The target was the ribonuclease VapC from Actinomycetes, possibly a single domain of it. The site was a largely helical surface with adjoining loops, mixing hydrophobic and acidic side chains, and the binder was a nanobody.

Target sequence: MLVVDTNVLVYAAHVGSAHHAVTARWLEDTVKGPQVLAVPWVAALGFLRITTNPRVFAEPFTTDEALTALDAWLAHPGVTVPQPTTRHPQVLAGLLRESGTAGNLTTDAHIAALAVEHGAEVATFDRDFARFGVRVVVPGEG

Starting nanobody: QVQLVETGGGLVQPGGSLRLSCTASGFISLFALMTWYRQAPGKQRELVAVINSGDGISNYTDSVRGRFTISRDNTKNMVYLQMNSLKPEDTAVYYCNVAKSSSWGQGTQVTVSS

Predicted structure:
Amino acid sequence: MLVVDTNVLVYAAHVGSAHHAVTARWLEDTVKGPQVLAVPWVAALGFLRITTNPRVFAEPFTTDEALTALDAWLAHPGVTVPQPTTRHPQVLAGLLRESGTAGNLTTDAHIAALAVEHGAEVATFDRDFARFGVRVVVPGEG
Amino acid sequence: QVQLVETGGGLVQPGGSLRLSCTASGFISLFALMTWYRQAPGKQRELVAVINSGDGISNYTDSVRGRFTISRDNTKNMVYLQMNSLKPEDTAVYYCNVAKSSSWGQGTQVTVSS
């Protein structure tokens, strides 16, 4: 199981993204392969917010385009939405205490906690995810 | 780099039908969005319909919902727009796009007049 961060979804979907070609191919190969791709709602919401933002993209997605992309991922049989377990509050708190701060790291710690609870790796371009003691997969890096 | 060619436009009476075709060349990912836009004279380009490349999940702008159908053939890298019950307000140049590419085709003119 691979839990995806927001940047993987954004880069896979919008051609204006850095790393678009490698991420789009990686995502396709991953969902055709043996691993389950886990899309947490926090990453899906981040995708909707970022891809529709004209301050990020000169050609932003419309709401309908962004929702259509998200619907396609959530409907794919190789994709699941990871649910937090009853341990989520304790796992999350542990990760935040070890990092020494919450703030901007709250979303990343939540994603990392989901990965811990499901025995999963995190797919992201942010190598600093390793601070949470999770294994990081960078799309296109073997 | 994706290259796009739109065809199938023409002059049609109100209530008539047309089918637009778009041929895309180059790499198109499984989850790439394929879209139809239109631009009437003096107006901004607007979304008409969108479909993903995976399982054919689609969406439409409200003014065309129920009258237009977007579809695709992944084996040919083609996207289609079936336009039924055409109205004068559908008169525009129609463009296709893939994955929000900054590259645009020449478009195809649709004119609906009595």
């Amino acid at each position: 199981m691979l839990v995806v961060d927001t940047n993987v979804l954004v880069y896979a979907a919008h051609v204006g993204s850095a790393h678009h070609a490698v991420t789009a191919r990686w995502l396709e190969d991953t969902v055709k392969g043996p691993q389950v791709l886990a899309v947490p709602w926090v990453a899906a919401l981040g995708f909707l917010r970022i891809t529709t933002n004209p301050r990020v993209f000169a050609e932003p997605f419309t709401t309908d385009e962004a929702l259509t992309a998200l619907d396609a991922w959530l409907a794919h049989p190789g994709v699941t939405v990871p649910q937090p377990t009853t341990r989520h509050p304790q796992v999350l708190a542990g990760l935040l205490r070890e990092s020494g701060t919450a703030g901007n790291l709250t979303t990343d710690a939540h994603i990392a906690a989901l990965a811990v609870e499901h025995g999963a790796e995190v797919a992201t371009f942010d190598r600093d995810f390793a601070r949470f003691g999770v294994r990081v997969v960078v799309p296109g890096e073997g | 780099q994706v290259q796009l060619v739109e065809t199938g436009g023409g002059l049609v009476q109100p209530g008539g039908s047309l089918r637009l075709s778009c041929t895309a060349s180059g790499f198109i990912s499984l989850f790439a969005l394929m879209t139809w836009y239109r631009q009437a004279p003096g107006k901004q380009r607007e979304l008409v319909a969108v479909i993903n490349s995976g399982d054919g999940i689609s969406n439409y702008t409200d003014s065309v919902r129920g009258r237009f159908t977007i579809s695709r053939d992944n084996t040919k890298n083609m996207v289609y727009l079936q336009m039924n019950s055409l109205k004068p307000e559908d008169t525009a140049v129609y463009y296709c796009n893939v994955a929000k590419s900054s590259s645009w085709g020449q478009g195809t003119q649709v004119t609906v007049s009595s």

All structures and binding outcomes described here were computed, and none was measured. Residues are numbered sequentially along each chain, without an antibody numbering scheme. In each round a script changed the template, meaning the best design so far.

Round 1 made the change Leu30Met in CDR1, where leucine lay against target Glu28 and hydrogen-bonded to it through the backbone. Predicted binding was essentially unchanged, and the template stayed. Methionine kept both interactions, probably because the backbone bond did not depend on this side chain.

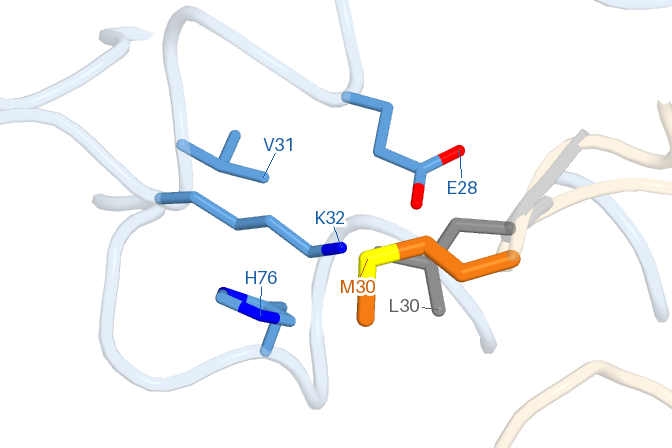
Leu30Met beside target Glu28, Val31 and Lys32, with the old side chain gray, the new one orange and target residues blue. In every panel, a dashed line is a polar contact in that particular model; some don't hold up in repeat predictions, and the text doesn't count them.

Round 2 combined Ser29Glu, Leu30Asn and Leu33Val in CDR1. On the target, Ser29 had grazed Ala24 and Glu28, Leu30 had met Glu28, and Leu33 had contacted Phe61, Glu65, Thr68 and Ala69. Computed binding went down, and the changes were dropped. Glu29 reached target Ala24, while Asn30 and binder Thr35 hydrogen-bonded to target Glu28 and Glu65, respectively. The shorter Val33, however, lost target Phe61 and Thr68, which may have outweighed those gains.

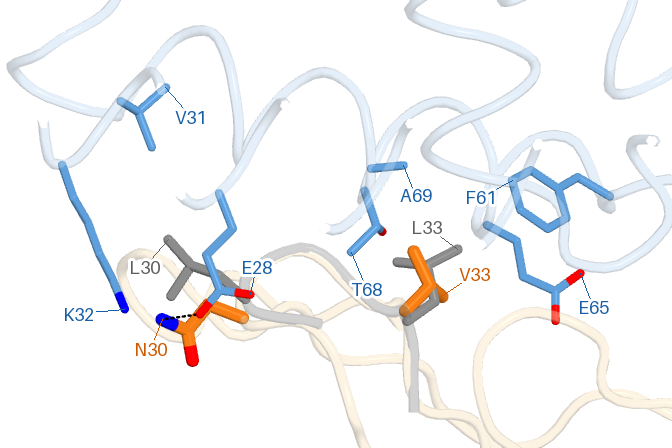
Leu33Val and Leu30Asn with target Glu28, Phe61, Glu65 and Thr68.

Round 3 introduced Val50Arg in CDR2, replacing a valine that rested on target Thr68. The predicted effect was strongly negative, so valine stayed. The complex could not be modelled reliably; arginine may have been too long for this position, despite the acidic target residues nearby.

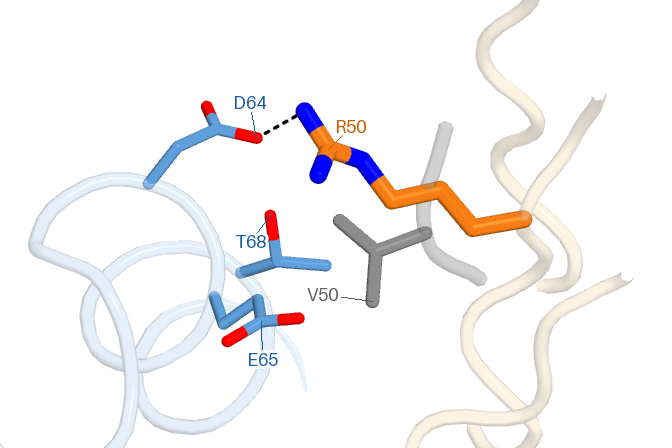
Val50Arg with target Asp64, Glu65 and Thr68.

Round 4 tested Ser29Gly, Leu30Ile and Phe31Tyr. Ser29 and Leu30 had bordered target Glu28, while Phe31 had nestled among target Leu27, Val31, Ala72, Trp73 and His76. Predicted binding was much weaker, and the variant was discarded. No dependable placement emerged. A tyrosine hydroxyl might suit that mostly hydrophobic pocket poorly, although the other changes could have disturbed the loop.

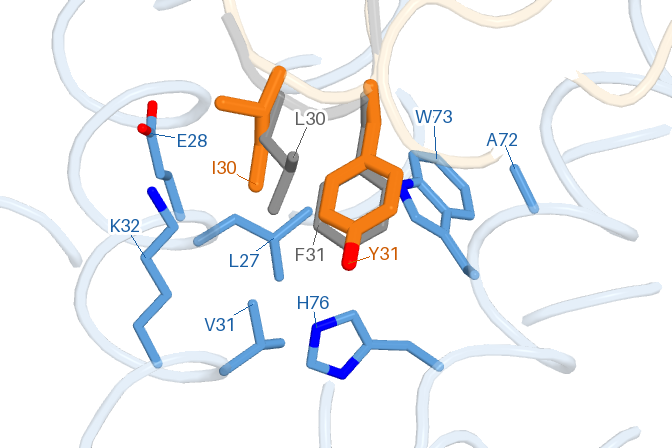
Phe31Tyr and Leu30Ile with target Leu27, Glu28, Val31 and Trp73.

Round 5 brought together Leu30Gln, Phe31Tyr and Leu33Asp, at positions touching the target's Glu28, Trp73 pocket and Phe61–Glu65 patch, respectively. By the model, the variant was far less likely to bind, and it was set aside. Its contacts were uncertain, but aspartate near target Glu65 would plausibly have replaced hydrophobic packing with charge repulsion.

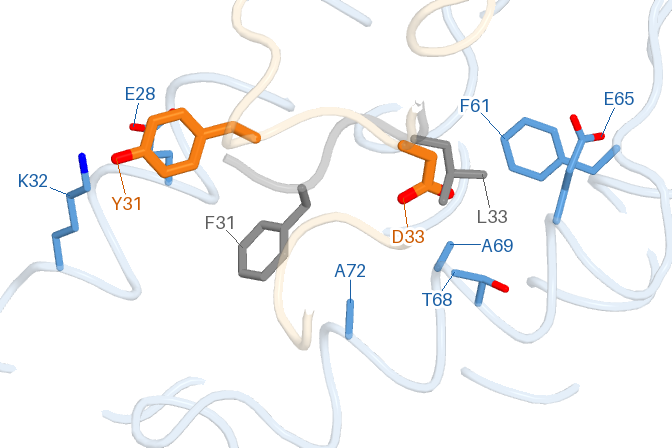
Phe31Tyr and Leu33Asp, laid onto the template's pose, with target Phe61, Glu65 and Ala72.

Round 6 comprised Phe27Lys, Phe31Leu and, in CDR3, Lys100Leu. Phe27 had leaned on target Arg25, and Phe31 had filled the pocket. Lys100 had touched target His14 and Phe61, hydrogen-bonded to the Pro60 backbone and formed a salt bridge with Glu65. Computed binding fell sharply, leaving the template in place. With no trustworthy pose, the cause was unclear; lost aromatic packing and a lysine facing target Arg25 were both candidates.

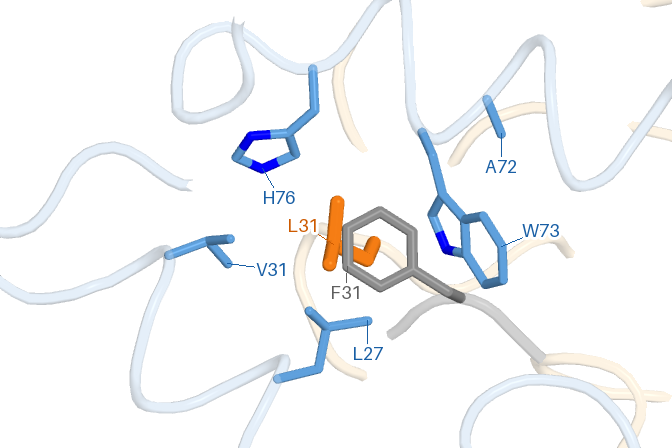
Phe31Leu with target Leu27, Val31, Ala72, Trp73 and His76.

Round 7 paired Phe27Trp with Leu33Arg, altering the residues that met target Arg25 and the patch around target Phe61. The pair was predicted to impair binding severely and was not kept. The binding geometry was unresolved. Both replacements were larger, so either could have crowded the interface.

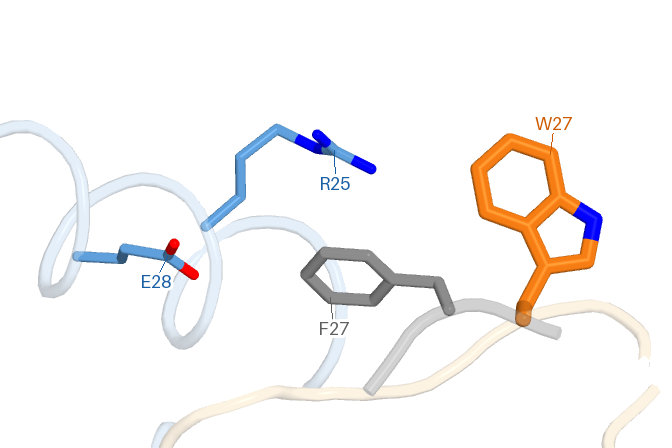
Phe27Trp, laid onto the template's pose, with target Arg25 and Glu28.

Round 8 applied Phe31Leu alone, removing the ring from the pocket lined by target Trp73. Predicted binding was far weaker, and phenylalanine was retained. Although no reliable complex resulted, this change by itself was enough to cause a large loss. Hydrophobicity was apparently insufficient without the ring's size and flat shape.

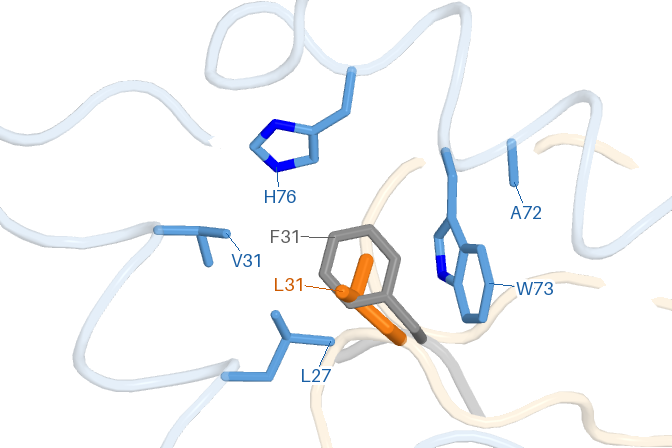
Phe31Leu among target Leu27, Val31, Trp73 and His76.

Round 9 made Ala99Ile and Lys100Leu in CDR3. Ala99 had shared a backbone-to-backbone hydrogen bond with target Val15, and Lys100 had paired with target Glu65. The predicted effect was large and negative, and neither change was adopted. The model gave no settled pose. Branched hydrophobic side chains may have fitted poorly here while offering nothing to replace lysine's polar contacts.

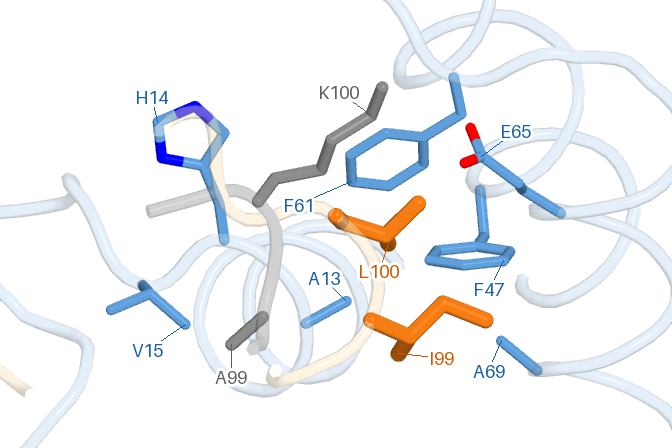
Lys100Leu and Ala99Ile with target His14, Val15, Phe61 and Glu65.

Round 10 tried Asp55Asn in CDR2, where aspartate had only brushed target Ala75. Computed binding went up, and this variant became the template. Asn55 lay against target Ala72 and hydrogen-bonded to its backbone. The amide, which can donate hydrogen bonds, may have helped directly or by removing a negative charge near an acidic helix.

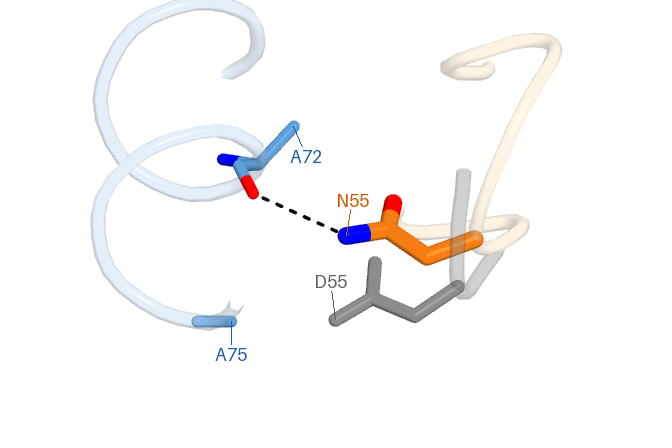
Asp55Asn with target Ala72 and Ala75.

Round 11 combined Ala99Gly, Lys100Gly and Ser102Glu. On the target, Ala99 had bonded to Val15, Lys100 had engaged His14, Glu59, Pro60, Phe61 and Glu65, and Ser102 had skimmed Val15. The set was predicted to improve binding and was carried forward. The glycines made only faint contact, giving up the hydrogen bonds and salt bridge, while Glu102 settled against target Ala58 and Glu59 and framework Leu47 gained target Thr62. A slimmer, more flexible CDR3 may have seated better, but the contacts did not fully explain the gain.

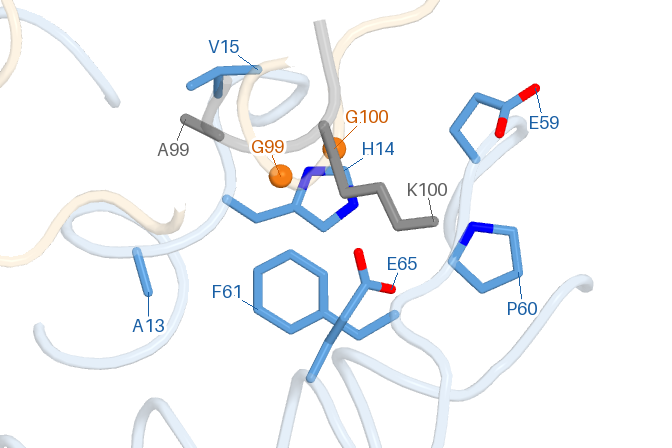
Lys100Gly and Ala99Gly with target Val15, Pro60, Phe61 and Glu65.

Round 12 introduced Asn52Val and Asn59Arg in CDR2, where the asparagines had touched target Ala72 and Asp64, respectively. Predicted binding was stronger, and both changes entered the template. Val52 covered target Thr68 and Ala72. Arg59 stretched along target Asp64, Leu67 and Thr68, hydrogen-bonding to Thr68 and forming a salt bridge with Asp71. Added packing and charge pairing probably outweighed the loss of binder Asn55's bond and packing with target Ala72, though neither change was tested alone.

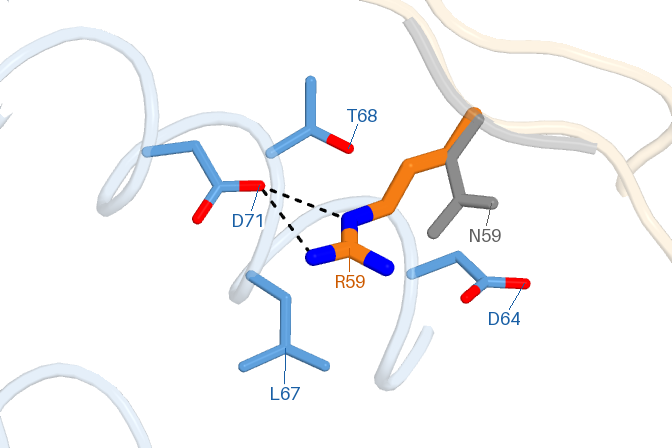
Asn59Arg with target Asp64, Leu67, Thr68 and Asp71.

Round 13 tested Asn55Ile and Ser101His. Asn55 now scarcely reached target Ala72, and Ser101 lay marginally against target Val15 and Glu59. The predicted effect was neutral, so the template stood. Ile55 contacted target Ala72 and His101 met target Val15, but binder Ile57 and Glu102 lost target Ala72 and Ala58, respectively, suggesting an even trade.

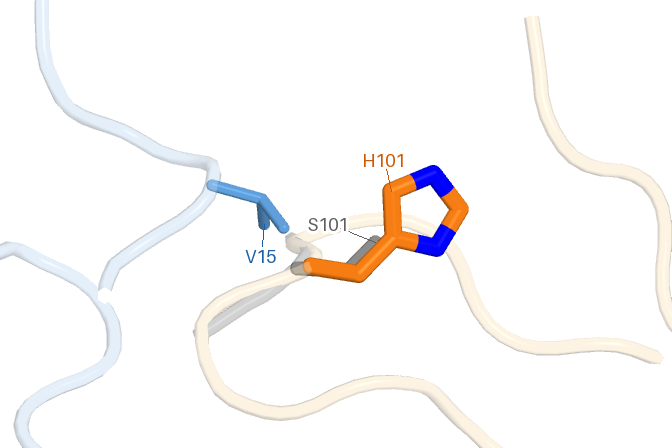
Ser101His with target Val15.

Round 14 paired Asn55Tyr with Gly99Lys. Asn55 had grazed target Ala72, and Gly99 had lightly touched target Ala13 to Val15, Phe61 and Glu65. The variant was less likely to bind, by the model, and was dropped. Yet Tyr55 hydrogen-bonded to target His76, and Lys99 bonded to the target's Pro60 backbone and formed a salt bridge with Glu65. Binder Thr35 and Glu102 lost packing on target Glu65 and Ala58, respectively, so the added bulk may have unsettled neighbouring contacts.

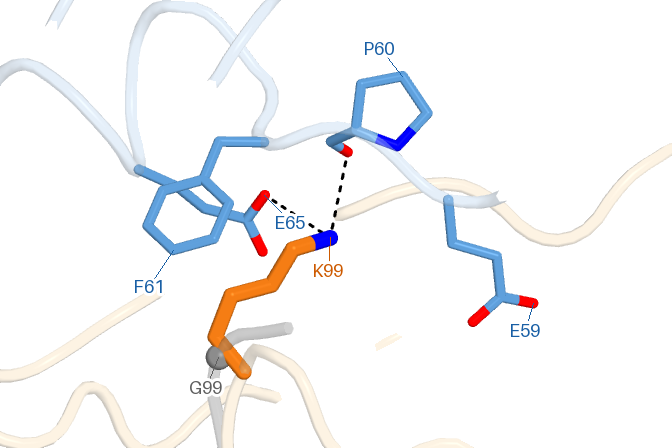
Gly99Lys with target Glu59, Pro60, Phe61 and Glu65.

Round 15 made Phe31Gln, Ile57Leu and Glu102His. On the target, Phe31 had occupied the pocket, Ile57 had covered Asp71 and Ala72, and Glu102 had met Ala58 and Glu59. Computed binding went down steeply, and the template was kept. Gln31 touched target Ala24 and Leu27 and hydrogen-bonded to Trp73, but lost Val31, Ala72 and His76. Leu57 contacted target Thr68 and Asp71, His102 kept only target Glu59, and binder Leu33 and Tyr37 lost some packing. Given round 8, removal of the ring was a likely contributor.

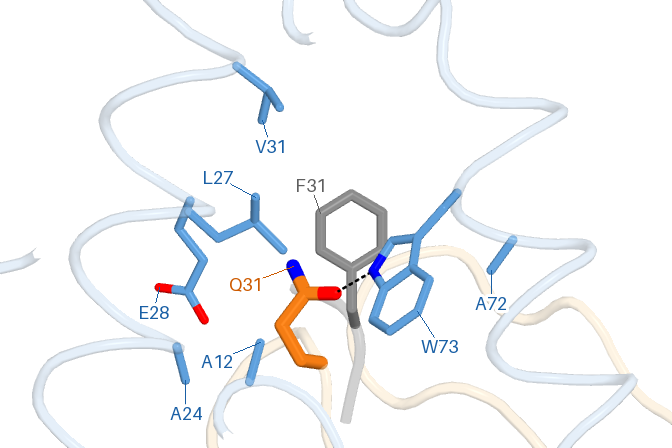
Phe31Gln with target Ala24, Leu27, Val31, Ala72 and Trp73.

The best design was the template from round 12, carrying Asn52Val, Asp55Asn, Asn59Arg, Ala99Gly, Lys100Gly and Ser102Glu. Its predicted binding was far stronger than that of the starting nanobody, and its interface was modelled with confidence.

Final sequence: QVQLVETGGGLVQPGGSLRLSCTASGFISLFALMTWYRQAPGKQRELVAVIVSGNGISRYTDSVRGRFTISRDNTKNMVYLQMNSLKPEDTAVYYCNVGGSESWGQGTQVTVSS

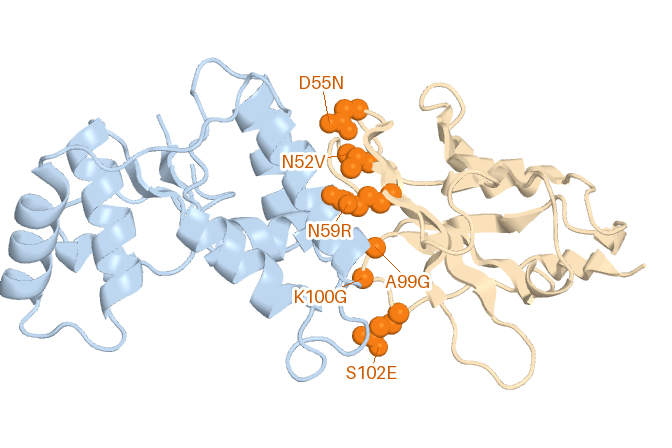
The final complex, with the target pale blue, the binder pale orange and side chains that differ from the start as orange spheres.

Overall, the predictions favored a binder anchored by Phe31 in the target's Trp73 pocket and Leu33 on its Phe61 patch. Phe27 against target Arg25, the position 30 backbone bonded to target Glu28, and framework Tyr37 bonded to target Glu65 surrounded these anchors. In CDR2 they favored compact hydrophobic residues at 50 and 52, a neutral residue at 55 and arginine at 59 reaching target Asp71; in CDR3, glycines at 99 and 100 together with Glu102. The clearest things to avoid were replacing Phe31 and placing arginine at 50. Charged or shorter residues at 33 and bulky ones at 99 also fared poorly, although only in combined changes, and an extra hydrogen bond or salt bridge did not reliably raise predicted binding when packing was lost.